Designing a helical minibinder against a Spiribacter HPr kinase/phosphorylase domain protein

A tryptophan in a loop is the most distinctive residue of this site, the only aromatic among leucines, valines and scattered charges. The target is the HPr kinase/phosphorylase C-terminal domain-containing protein from Spiribacter, possibly just one domain of it. All structures and binding effects described here are computed, and none is measured.

Target sequence: MTQIPGTLVSVNGRGILLRGAAGMGKSDTVLMLLRDGHQLIADDAVDVTIAAGQLTGRSPAGTPGLLCLRGPGLFDVTRRFGPEATATSASIDWAVELTRERRPATSQTDWQSVVIAGIRIPQIALSPDRPVAELIQVLEVGTCD

Starting binder, 67 residues: MRRRRRALRELRERGRGMSIDELLRLARRTLREISREGSPNRREDERRVSREVARALAAVLAAEAAQ

The binder has three helices and meets the target with the second and third. From helix 2, I20, L24 and L31 lie along target residues R130, P131, E134, L135 and V138. From helix 3, S50, V53 and L57 cover target L126, L135 and V138 to E140, while A54 and R55 reach target D110 and E64 forms a salt bridge with target R130. Each round modifies the template, meaning the best design so far.

1. S50Q+L57I has a large positive predicted effect. Binder S50 sits against target L139 and E140 and hydrogen bonds to the E140 backbone, whereas the longer Q50 rests on target V141. At binder position 57, the beta-branched isoleucine keeps target L135 and gives up L126. The whole pose shifts: binder A54 gains target V138 and L139, and binder L61 gains target I124, while helix 2 loses contacts with P131 and V138. The benefit may come from seating helix 3 better on this nonpolar surface, though neither change is tested alone. Both enter the template.

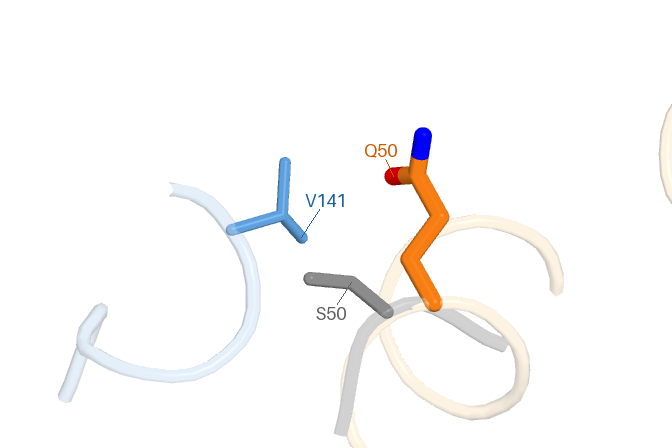
S50Q beside target V141, with the old binder laid onto the new pose; the old side chain is gray, the new one orange and the target's residues blue. These views use one predicted model apiece and draw its polar contacts as dashes; the text goes by what most predictions agree on, which may be fewer bonds.

2. With R9A+V53I+A59E, the predicted effect is strongly negative. Binder position 9 has no stable target contact either way. V53 rests against target V138, but the larger I53 only grazes it. A59 brushes target D110, and E59 brushes Q108 and T109 instead. A poorer fit at 53 or an extra acid near D110 could be responsible, despite new contacts from binder L24 to target P131 and binder A62 to target T109. The template stays.

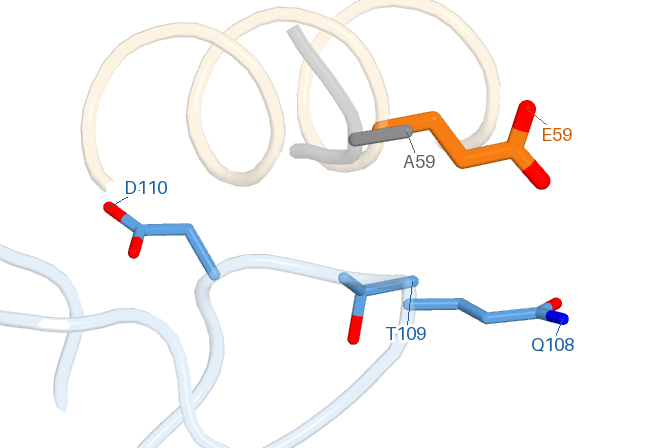
A59E with target Q108, T109 and D110.

3. R51K+A58I gives a negative predicted effect. Lysine preserves the salt bridge from binder position 51 to target D145, and I58 adds target L139 to the W111 contact that alanine already makes. The visible cost is that binder A62 loses target D110. Otherwise the contacts look reasonable and explain little of the decline. Neither change is kept.

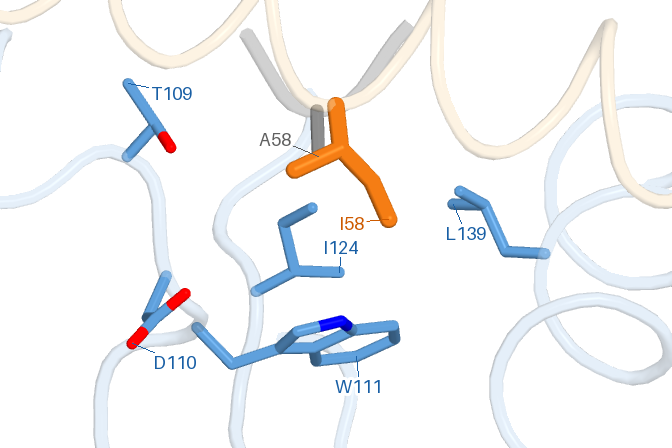
A58I among target T109, D110, W111, I124 and L139.

4. For I20V+R51K+A58I, the prediction is also negative. Binder V20 meets target R130 and L135 just as isoleucine does, and I58 spreads from target W111 to D110 and L139. This time K51 lacks the salt bridge and only skims target V141, G142 and D145. That loss may contribute, but round 3 declines with the bridge intact, so it cannot explain both results. The template is unchanged.

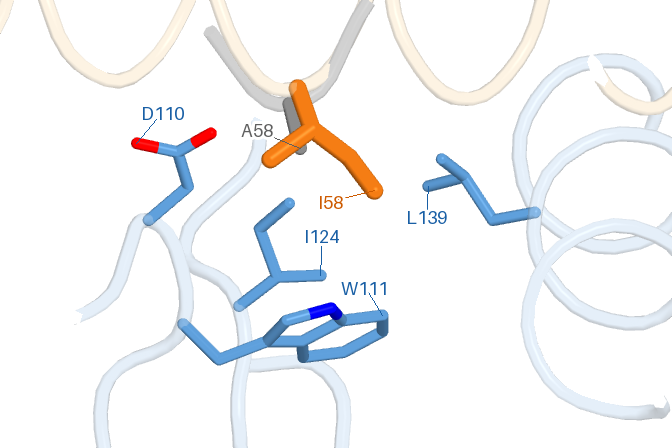
A58I with target D110, W111, I124 and L139.

5. I20L+R55H+I57V has a large negative predicted effect. In the template, binder I20 and I57 both contact target L135, I20 also meets R130, and binder R55 lightly touches target D110. The variant cannot be placed reliably, so its contacts are unknown. Altering the branching at 20 while shortening 57 might loosen the fit around L135, but that is only an inference. All three changes are dropped.

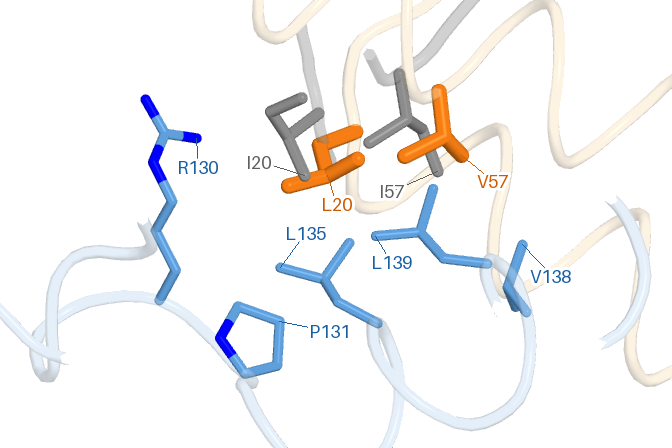
I20L and I57V with target R130, P131, L135, V138 and L139.

6. The predicted effect of L24R+A62Q is strongly negative. Binder L24 normally lies against target E134 and L135, and the small A62 against target D110. No dependable pose emerges for the variant. Arginine might seem a natural partner for E134, but it would also bring charge against the nonpolar L135, and glutamine may need more room than position 62 offers. The template stays.

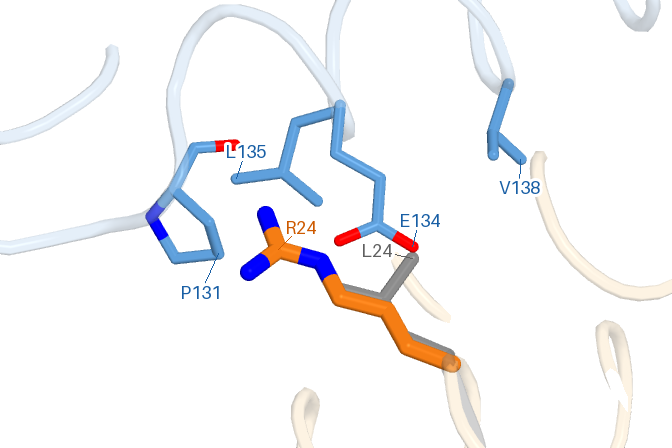
L24R with target P131, E134, L135 and V138, the variant laid onto the earlier design's pose.

7. I20V+A27F+A58I produces a large positive predicted effect. Binder A27 has no lasting target contact, while the ring of F27 reaches target V138. V20 retains target R130 and L135, and I58 extends from target W111 to D110 and L139. Elsewhere, binder R47 gains a salt bridge to target E140, and Q50 gains hydrogen bonds to the backbone of target Q137 and V138. Round 4 shares I20V+A58I, so the reversal comes from adding F27, keeping R51, or both. Covering the hydrophobic V138 with an aromatic ring is a plausible reason. All three changes join the template.

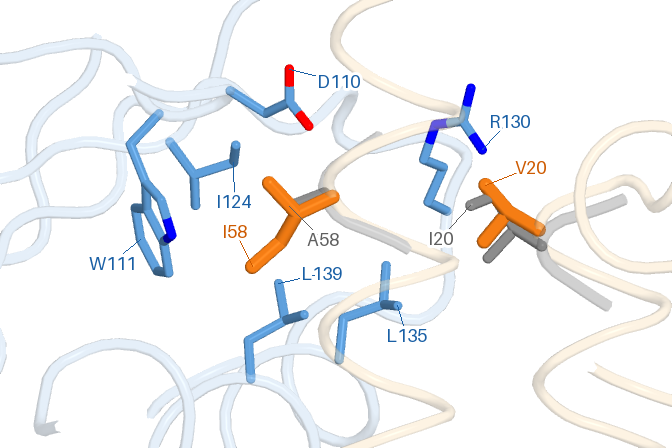
A58I and I20V with target D110, W111, I124, R130, L135 and L139.

8. R43E+R48E+R51K is about neutral in its predicted effect. Binder positions 43 and 48 make no persistent target contact with either charge, and K51 leans on target V141 as R51 does. Both basic residues have an aliphatic stem that can lie against a valine, which may be why the swap is tolerated here. The changes are not carried forward.

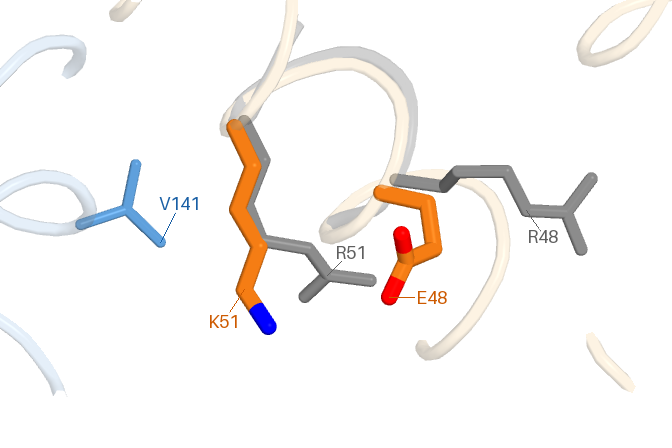
R51K and R48E, with target V141.

9. R43E+R48E leaves the prediction essentially unchanged. Again, neither binder position engages the target before or after the charge reversal. Comparison with round 8 suggests that lysine and arginine at 51 are roughly interchangeable in this background. The round 7 design remains the template.

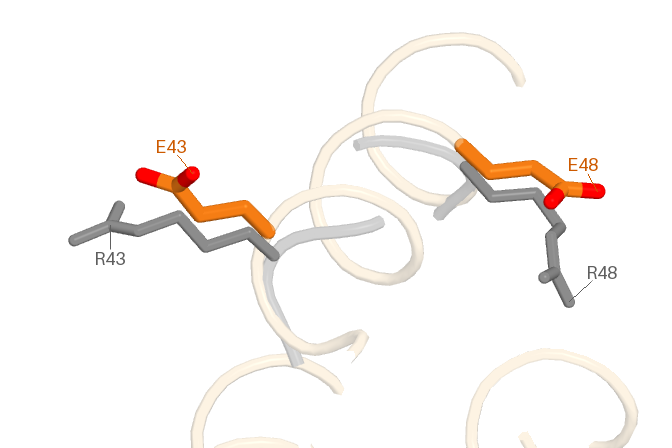
R43E and R48E, with no target residue near enough to draw.

10. With R51Y+L61F, the predicted effect is negative and large. The template's R51 contacts target V141, and its L61 contacts I124 on a target strand. The variant has no trustworthy placement. Rigid rings may fit these spots poorly, or the positive charge at 51 may be missed, and this round cannot separate the possibilities. Both changes are discarded.

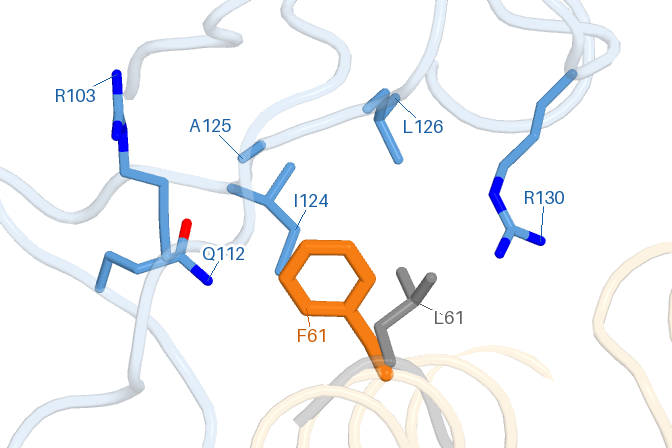
L61F with target R103, Q112, I124, A125, L126 and R130, the variant laid onto the earlier design's pose.

11. V20E+I57Y+Q67D comes out strongly negative in the prediction. Beforehand, binder V20 touches target R130 and L135, I57 touches target L135 and L139, and Q67 has a backbone hydrogen bond with target R102. Afterward, the pose is too uncertain to read. Although glutamate could pair with R130, a charge at 20 and a bulky ring at 57 would probably both disturb the packing around L135. The template stays.

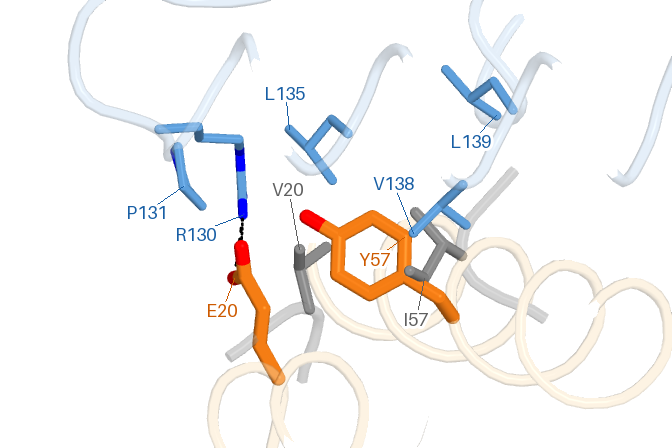
I57Y and V20E with target R130, P131, L135, V138 and L139.

12. L24E+R47T+Q67E has a large negative predicted effect. The changes replace binder L24 against target P131, E134 and L135, R47 against target E140 and V141, and Q67 at target R102. No reliable complex is obtained. Glutamate at 24 would put an acid beside E134, and threonine cannot form the salt bridge to E140, so unfavorable electrostatics is a reasonable guess. None is kept.

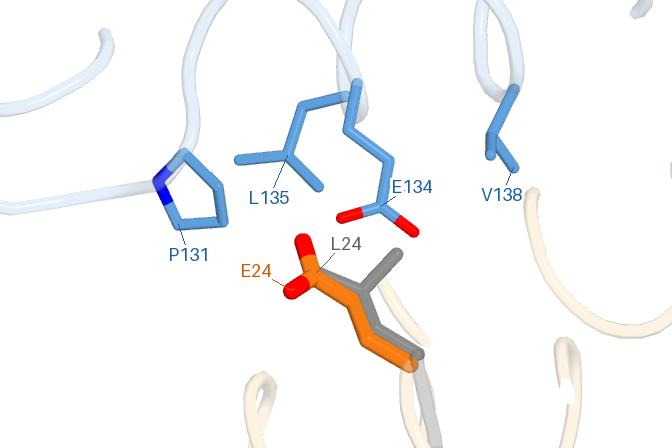
L24E with target P131, E134, L135 and V138, the variant laid onto the earlier design's pose.

13. For A7R+R48E+R51K, the predicted effect is positive. Binder positions 7 and 48 have no regular contact with the target in either design, K51 keeps the contact with target V141, and binder L61 loses target I124. The contacts do not explain the gain. Round 8 differs only in having R43E in place of A7R, so an indirect influence on the binder's fold or charge is possible. All three changes pass into the template.

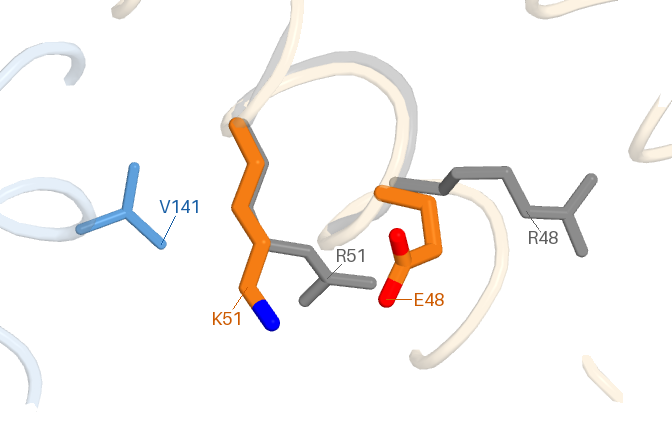
R51K and R48E, shown with target V141.

14. The prediction for L24M+Q50M is strongly negative. Binder M24 keeps target E134 and L135 but loses P131. In the template, Q50 hydrogen bonds to target E140 and to the backbone of Q137 and V138, while resting against V138 and V141. M50 retains only V141, and binder Q67 also loses its bond with target R102. Methionine is close to glutamine in size but lacks the amide, so the missing hydrogen bonds are a likely cause, although M24 may share the blame. The template stays.

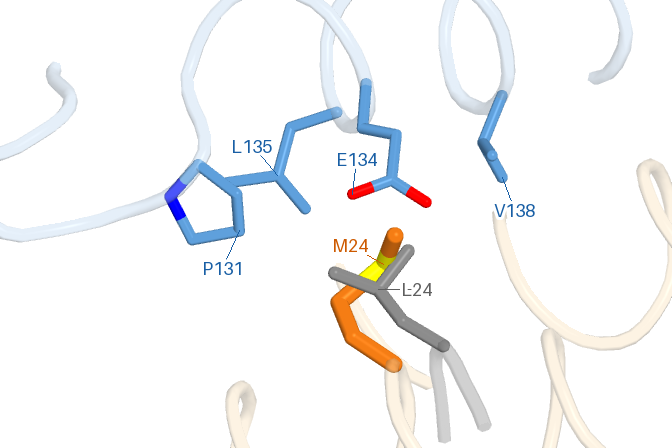
L24M with target P131, E134, L135 and V138.

15. L24F+K51E brings a large negative predicted effect. Binder L24 sits among target P131, E134 and L135, and K51 against target V141, but the variant finds no convincing pose. Phenylalanine may be too bulky for the leucine's niche, and glutamate at 51 may be repelled by target E140 and D145. Neither change is adopted.

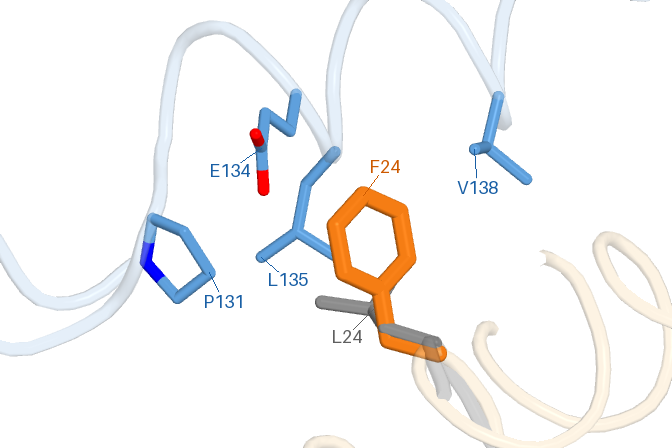
L24F with target P131, E134, L135 and V138.

16. With I57L+A62G+E64A, the predicted effect is strongly negative. Binder L57 keeps target L135 and L139 and adds V138, and L61 regains target I124. However, G62 leaves target D110 for a faint touch on Q108, A64 cannot make the salt bridge to target R130, and Q67 loses its bond with target R102. Glycine also tends to destabilize helices, so a loosened binder C-terminus may outweigh the added nonpolar contact. The template is retained.

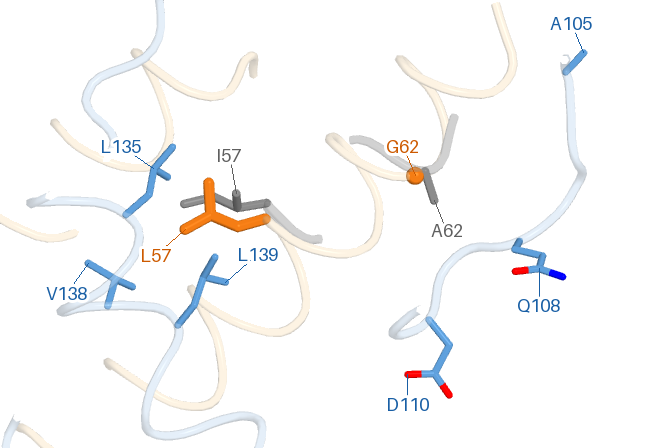
I57L and A62G with target A105, Q108, D110, L135, V138 and L139.

The best design overall is the round 13 template, which carries A7R+I20V+A27F+R48E+S50Q+R51K+L57I+A58I. It is predicted to be far better than the start, and its interface is modelled with confidence.

Final sequence: MRRRRRRLRELRERGRGMSVDELLRLFRRTLREISREGSPNRREDEREVQKEVARAIIAVLAAEAAQ

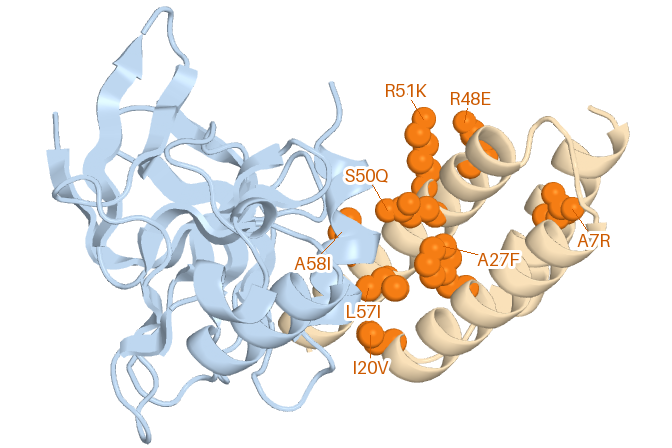
The final complex, with the target pale blue, the binder pale orange and side chains that differ from the start as orange spheres.

The predictions favor a closely fitted hydrophobic face over target L135, V138 and L139, extending to W111. On binder helix 2, that means a beta-branched residue at 20, leucine at 24 and phenylalanine at 27. On helix 3, it means a small A54, isoleucine at 57, and I58 reaching target D110, W111, I124 and L139, although I58 appears in an improved design only alongside F27.

Around that face, the favored design uses binder Q50 to hydrogen bond to the backbone of the target helix, and the long basic side chains at 47 and 51 to lie against target V141. Salt bridges join binder R28 to target E134 and binder E64 to target R130, while A62 and Q67 hold the binder's end near target D110 and R102.

The predictions disfavor charged, aromatic or methionine replacements at binder position 24, acids at 20, 51, 59 or 67, rings at 51, 57 or 61, and removal of the Q50 amide or the E64 salt bridge. Each of these warnings comes from combined changes, so they mark risky positions without proving any single change harmful.